A phenylalanine ring sits on a helix of the target, a manganese-dependent transcriptional regulator from Methanomicrobiales, within a largely nonpolar patch edged by loops and charged residues. A helical minibinder of 75 residues is modelled against this patch. All structures and binding effects described here come from computation, not from experiment.

Target sequence: MTPVEGLELAPRKVGFLRFLSERGGSARTTEIAAHFGVDPSTITKIIGDLAETGYLHHTPYYGVSLTDEGKQYAQFLVKRHRILSLLLVRNGLSREDACREVSRFESFISRNAIDTMCRAMGHPQLGACGEITHDDGCLAENARHEHGKKRIVRS

Starting binder sequence: SMEEEIARLEREIAELDRKIVEERAPDDIHMSALLASLRETIERARGEDEEDRIEILQGLAETPRFLLALVRRQQ

Predicted complex (target, then binder):
Amino acid sequence: MTPVEGLELAPRKVGFLRFLSERGGSARTTEIAAHFGVDPSTITKIIGDLAETGYLHHTPYYGVSLTDEGKQYAQFLVKRHRILSLLLVRNGLSREDACREVSRFESFISRNAIDTMCRAMGHPQLGACGEITHDDGCLAENARHEHGKKRIVRS
Amino acid sequence: SMEEEIARLEREIAELDRKIVEERAPDDIHMSALLASLRETIERARGEDEEDRIEILQGLAETPRFLLALVRRQQ
Repeated sequence: MTPVEGLELAPRKVGFLRFLSERGGSARTTEIAAHFGVDPSTITKIIGDLAETGYLHHTPYYGVSLTDEGKQYAQFLVKRHRILSLLLVRNGLSREDACREVSRFESFISRNAIDTMCRAMGHPQLGACGEITHDDGCLAENARHEHGKKRIVRS
Repeated sequence: SMEEEIARLEREIAELDRKIVEERAPDDIHMSALLASLRETIERARGEDEEDRIEILQGLAETPRFLLALVRRQQ
């Protein structure tokens, strides 16, 4: 399976998947329309596009849910949002302003950039607008440093 | 035109890059990674169809100026 590059989706679709992830992976169409304040036809188009990519499953009368691939991708989207928010807070924005501003540009920031920031920040557990959920590679890197087997981290 | 918008974004990113070099310490690796991603996105926009290119350029329209203002506030 090809690693996520982070640049596959336009901004609105990124926000959509993050919303679903934060709600446990599913939502009814009416809940989504209410949250984003947009027409049902717009929501239907986004659902169709994301279903074609394999990130959503649309079940009539029950709403939409993330597929396994969608859940993995959304985990990255949430991590990216929170790493970028932390960066902005470190550069002087309030937590609330940082989360808001990141939503404007986060879809343009690659996984490589996020991984670089994550390592440089020491794999932070808490970002500006929520906890940071690390992927398996990031957790493995932390575990090796934490256990101190053949690598000993000293300040 | 779209070429004009791309050129504007490239100029603003270049200005941001100069400002980071002039004003910020080596721990600006985070800002450098961010700038590299923005450059990559603008280059990708050139290869996209018109609809996707418009969405990218509209989404990026204010980002370089916002980041430059943020960098300047740290002085």

The ring is the target's Phe108, and the binder meets it with Thr41 from its second helix and Leu60 from its third. Along the binder's second helix, His30, Ala33 and Leu34 cover the target surface around Met117, while Ser37 hydrogen-bonds to the target's Ser110. Along the third, Thr63 meets the target's Phe105, and Phe66 lies against its Leu88, Leu93 and Glu101. Each round mutates the best design so far and is compared with it.

Round 1 changes the binder's Thr63 to Tyr and Leu70 to Thr, and the pair is predicted to destabilize the complex greatly. Thr63 rests against the target's Phe105 and Leu70 against its Asn91, but the variant cannot be placed reliably. A bulky tyrosine may crowd the interface, or the shorter threonine may give up useful cover. Neither mutation is kept.

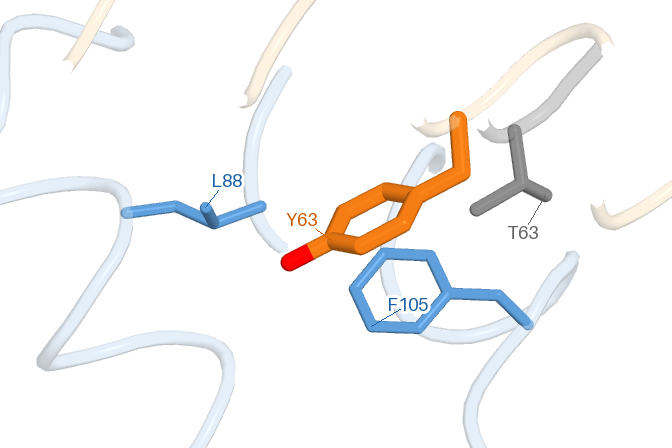
Thr63 to Tyr near the target's Leu88 and Phe105, with the old side chain in gray, the new one in orange and target residues in blue. Only one of the repeated predictions is pictured each time, with dashes for its possible hydrogen bonds; the text follows the consensus of the predictions, so the two can differ.

Round 2 changes Leu34 to Val, which is predicted to stabilize the complex. Leucine contacts the target's Phe105, Ile109 and Met117, whereas valine only grazes Ile109, Ala113 and Met117. Elsewhere, the binder's Glu51 gains a salt bridge to the target's Lys45, and the binder's His30 trades Met121 for Thr116. The smaller side chain may let the helix settle more comfortably. Val34 is carried forward.

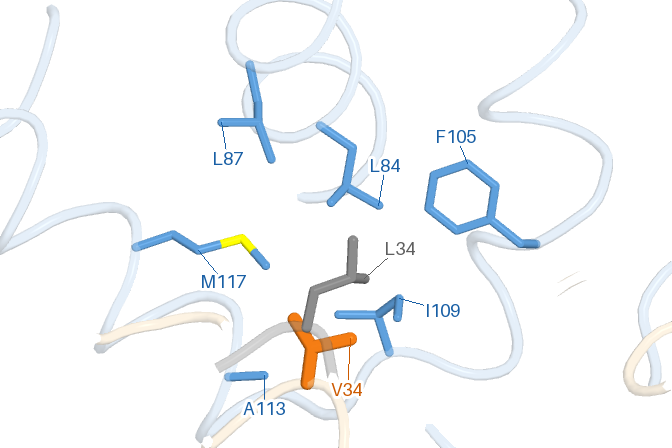
Leu34 to Val among the target's Leu84, Leu87, Phe105, Ile109, Ala113 and Met117.

Round 3 combines Arg44 to Asn with Leu60 to Met, giving what is expected to be a weaker binder. Arginine lies along the target's Leu7 and hydrogen-bonds to its backbone, while the short asparagine hardly reaches it. Methionine preserves the contact with Phe108. Lost reach at position 44 is a plausible cause, though the mutations are not separated, and both are dropped.

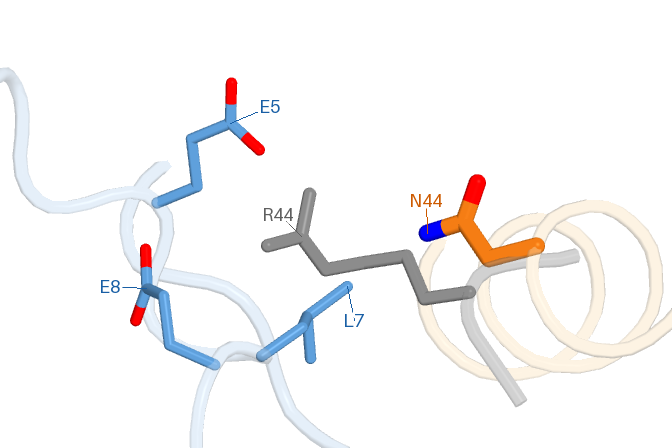
Arg44 to Asn beside the target's Glu5, Leu7 and Glu8.

In round 4, Arg44 to Trp and Glu55 to Met together are predicted to destabilize the complex severely. No trustworthy binding arrangement emerges. Tryptophan puts a rigid ring where a flexible chain follows the target's Leu7, and methionine cannot form the salt bridge that Glu55 makes with the target's Arg12. Either could be responsible, and the pair is discarded.

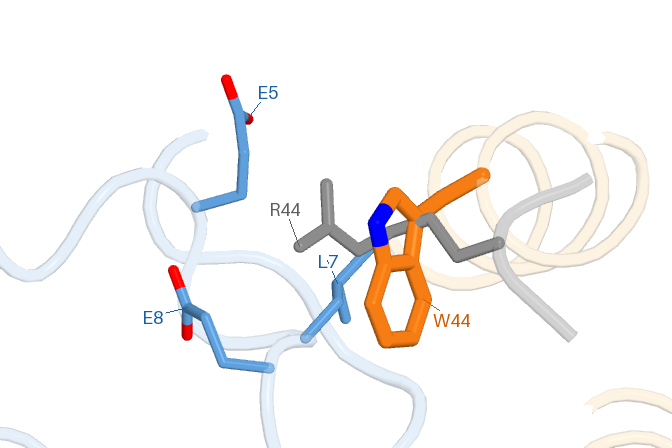
Arg44 to Trp, laid onto the earlier design's pose, with the target's Glu5, Leu7 and Glu8.

Round 5 changes Glu40 to Asp, and a much weaker binder is expected. Glutamate leans on the target's Leu7, despite the like charge of the target's Glu5 nearby. Aspartate has the same charge but is one methylene shorter, and it makes no lasting contact with the target. Length seems to matter here, and Glu40 stays.

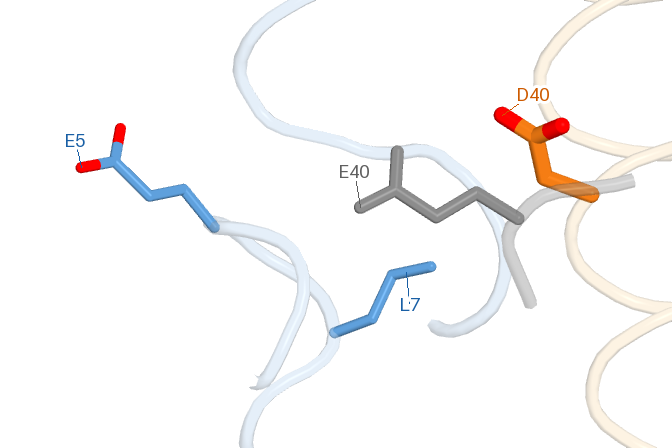
Glu40 to Asp near the target's Glu5 and Leu7.

Round 6 changes Pro64 to Tyr, with a large predicted stabilization of the complex. Neither residue is in steady contact with the target. The binder's His30 returns from Thr116 to Met121 and the Glu51 salt bridge disappears, but these shifts hardly explain the gain. Proline lacks the amide hydrogen that a helix uses for backbone hydrogen bonding, so replacing it may steady the third helix, which carries Thr63 and Phe66. Tyr64 joins the best design so far.

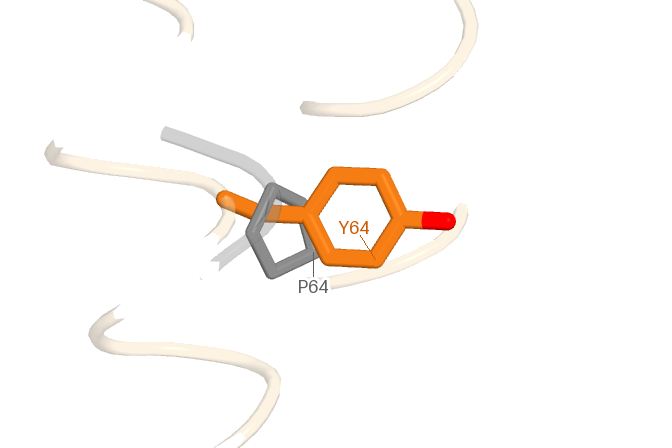
Pro64 to Tyr, with no target residue close enough to be drawn.

Round 7 pairs Thr41 to Val with Glu62 to Arg, and the result is expected to be a stronger binder. Valine gives up threonine's hydrogen bond to the backbone of the target's Phe108, but keeps the contact with that residue and adds Leu7. A methyl in place of a hydroxyl plausibly suits these nonpolar neighbours. Glu62 has no regular partner, whereas arginine lies against the target's Arg104. Despite their like charges, arginines can stack through their flat guanidinium groups. The gain cannot be assigned to either mutation alone, and both are retained.

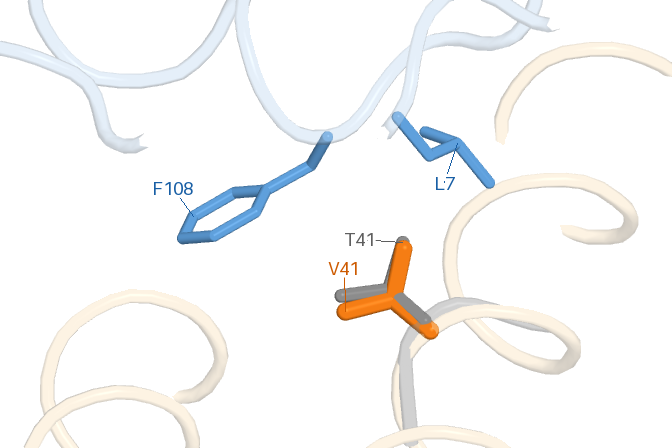
Thr41 to Val beside the target's Leu7 and Phe108.

Round 8 brings Ile29 to Val and Leu60 to Met, leaving the predicted stability about the same. Isoleucine and valine both merely brush the target's Thr116 and Ala120, and methionine again takes over leucine's contact with Phe108. These conservative exchanges appear to be tolerated, which points tentatively to Asn44 as the trouble in round 3. Neither is adopted.

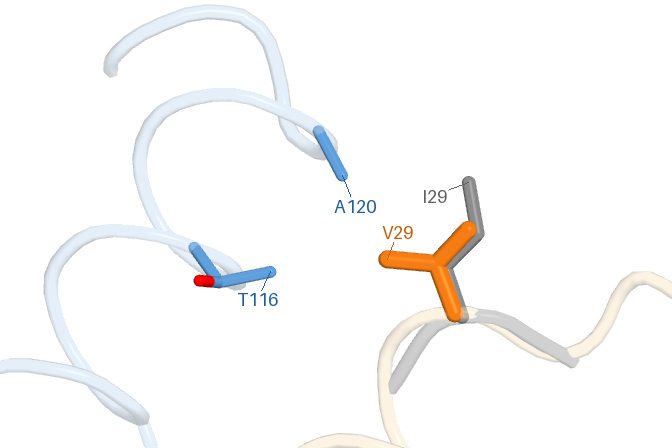
Ile29 to Val near the target's Thr116 and Ala120.

In round 9, Phe66 to Glu is predicted to destabilize the complex sharply. The phenylalanine ring nestles among the target's Leu88, Leu93, Glu101 and Phe105. Glutamate holds none of these contacts, and the binder shifts. A carboxylate is probably a poor fit here, since it would have to shed water among nonpolar side chains and approach the negative Glu101. Phe66 remains.

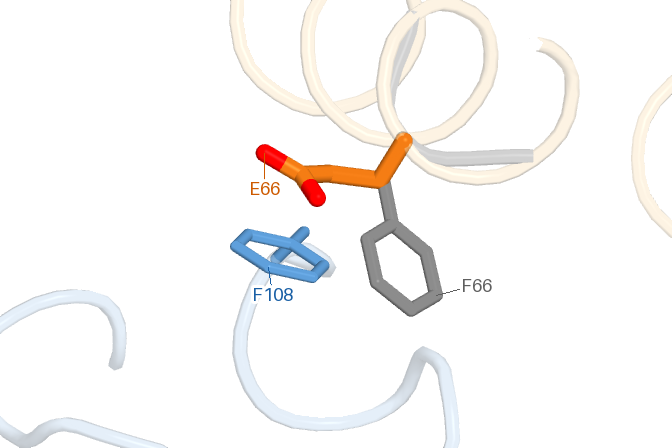
Phe66 to Glu, with the old binder laid onto the new pose and the target's Phe108 drawn.

Round 10 changes Arg62 to Lys, producing an expected weaker binder. Lysine keeps the positive charge but loses the contact with the target's Arg104. The binder also moves, and its Leu70 and Gln74 let go of the target's Asn91. This suggests that arginine's shape, more than its charge, is what helps, and Arg62 is kept.

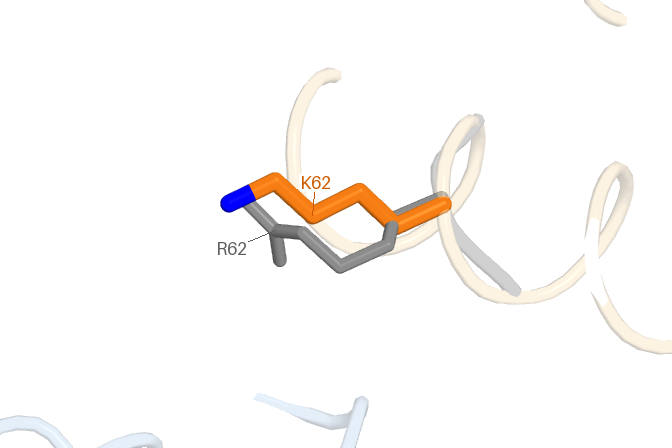
Arg62 to Lys, with the old binder laid onto the new pose and no target residue close enough to be drawn.

Round 11 changes Leu60 to Lys, and the predicted destabilization is large. Lysine still touches the target's Phe108, so the contacts alone do not explain the loss. Since methionine seems acceptable here, the likely cost is a charged amino group in nonpolar surroundings. The mutation is set aside.

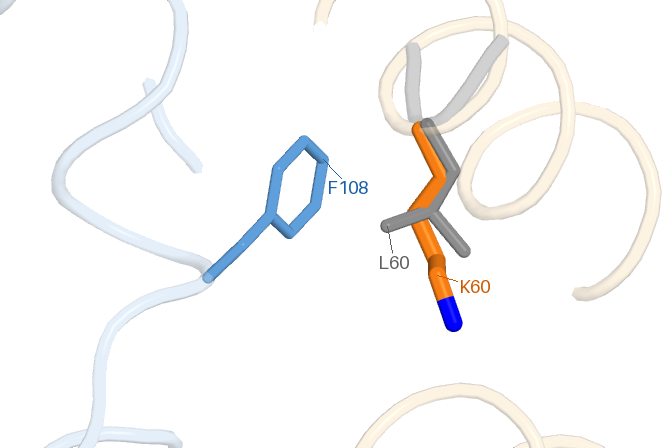
Leu60 to Lys beside the target's Phe108.

With Arg44 to Met and Gln58 to Glu, round 12 is expected to bind about as well as the best design so far. Arginine at this stage forms a salt bridge with the target's Glu5 and contacts Leu7. Methionine forfeits the bridge but covers both Leu7 and Val4, while position 58 has no steady target contact with either residue. Read alongside the asparagine and tryptophan variants, this suggests that a long, flexible chain matters more at position 44 than a charge, although each was tested with a second mutation. The design is left unchanged.

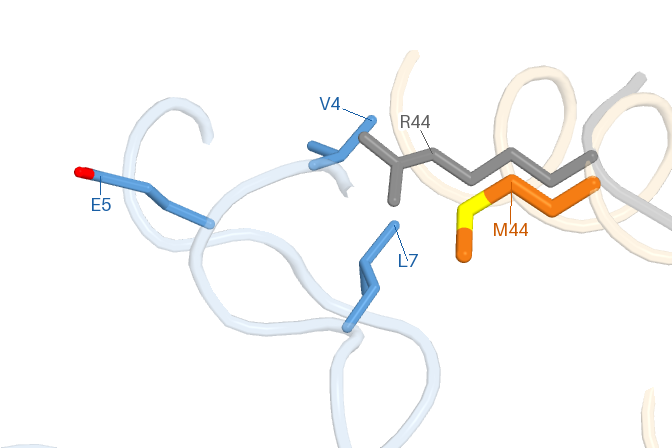
Arg44 to Met near the target's Val4, Glu5 and Leu7.

Round 13 joins Ser37 to Thr with Val41 to Ala, and a far weaker binder is predicted. Threonine keeps serine's hydrogen bonds to the backbone of the target's Phe108 and Ser110, but contacts Ala113 instead of Ile109. Alanine still meets Phe108 but falls short of Leu7, which the binder's Glu40 also loses as the binder shifts. Added bulk at position 37, a gap at position 41, or both may be the cause. Neither mutation goes forward.

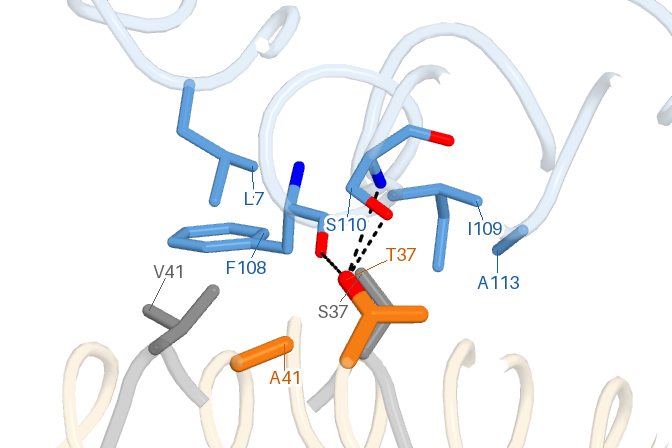
Ser37 to Thr and Val41 to Ala among the target's Leu7, Phe108, Ile109, Ser110 and Ala113.

Round 14 changes Leu38 to Gln, which is predicted to destabilize the complex greatly. Leucine presses against the target's Phe108, and with glutamine the model finds no convincing placement for the binder. A polar amide probably disrupts the nonpolar cluster around the ring, so Leu38 stays.

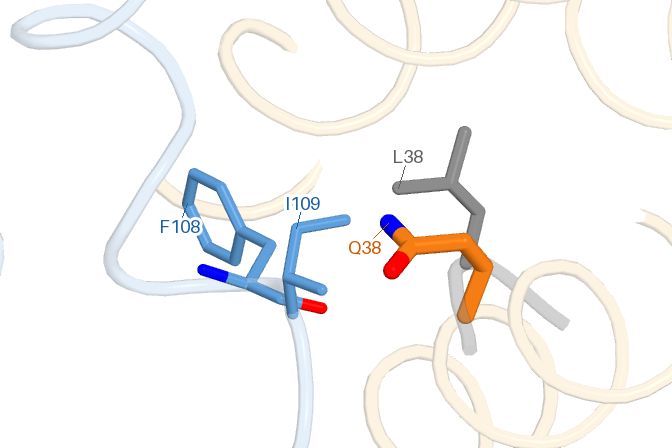
Leu38 to Gln next to the target's Phe108 and Ile109.

Round 15 returns to Glu40 to Asp, now in the design carrying Val41, Arg62 and Tyr64, and again a much weaker binder is expected. Aspartate loses the target's Leu7, while the binder's Arg62 leaves Arg104 and its Phe66 leaves Leu93. The same result in two backgrounds strengthens the inference that this position needs glutamate's reach, and Glu40 is retained.

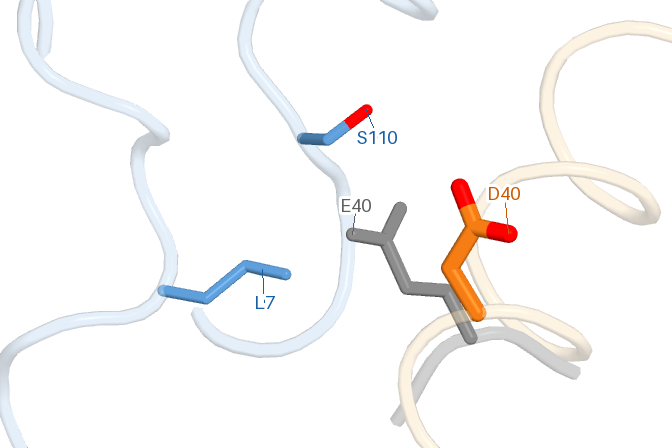
Glu40 to Asp near the target's Leu7 and Ser110.

In round 16, Gln74 to Glu is predicted to destabilize the complex strongly. Glutamine hydrogen-bonds to the target's Asn91. Glutamate instead forms a salt bridge with the target's Arg104, with the binder in a different orientation. The new charge may favor an arrangement that fits less well overall, so a gained salt bridge need not mean a better design. Gln74 is kept.

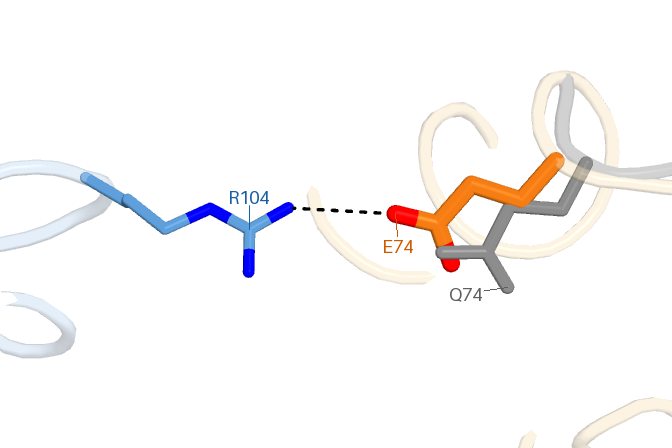
Gln74 to Glu, with the old binder laid onto the new pose and the target's Arg104 drawn.

The best design overall is the one from round 7, carrying Leu34 to Val, Thr41 to Val, Glu62 to Arg and Pro64 to Tyr. It is expected to be a much stronger binder than the starting design, and its interface is modelled with confidence.

Final binder sequence: SMEEEIARLEREIAELDRKIVEERAPDDIHMSAVLASLREVIERARGEDEEDRIEILQGLARTYRFLLALVRRQQ

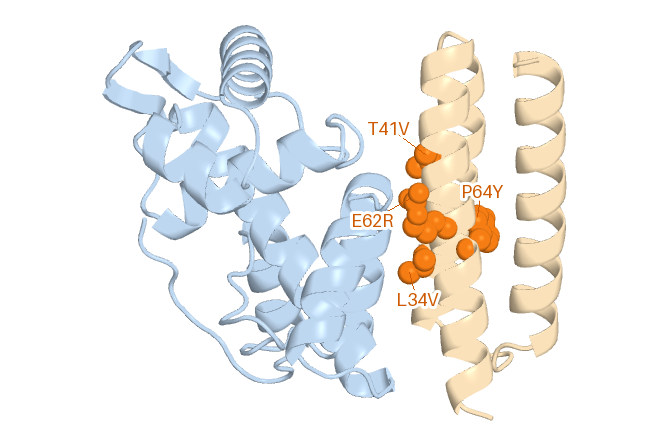
The whole final complex, with the target in pale blue, the binder in pale orange and the side chains that differ from the start as orange spheres.

For this target, the predictions favor a binder that surrounds Phe108 with nonpolar side chains, supplied by Leu38, Val41 and Leu60, and sets the ring of Phe66 among the target's Leu88, Leu93 and Phe105. Near the target's Met117, a compact valine is preferred to leucine at binder position 34, alongside His30 and Ala33. The target's Leu7 calls for side chains with reach: glutamate at position 40, and arginine or perhaps methionine at position 44.

Among the polar contacts, the favored design has Ser37 bonding to the target's backbone at Phe108 and Ser110, Arg62 lying against Arg104, and a neutral Gln74 bonding to Asn91. Tyrosine is strongly preferred to proline at position 64, probably for the sake of the binder's own helix. The predictions weigh against charged or polar replacements at positions 38, 60 and 66, a shorter acid at position 40, lysine at position 62 and a negative charge at position 74.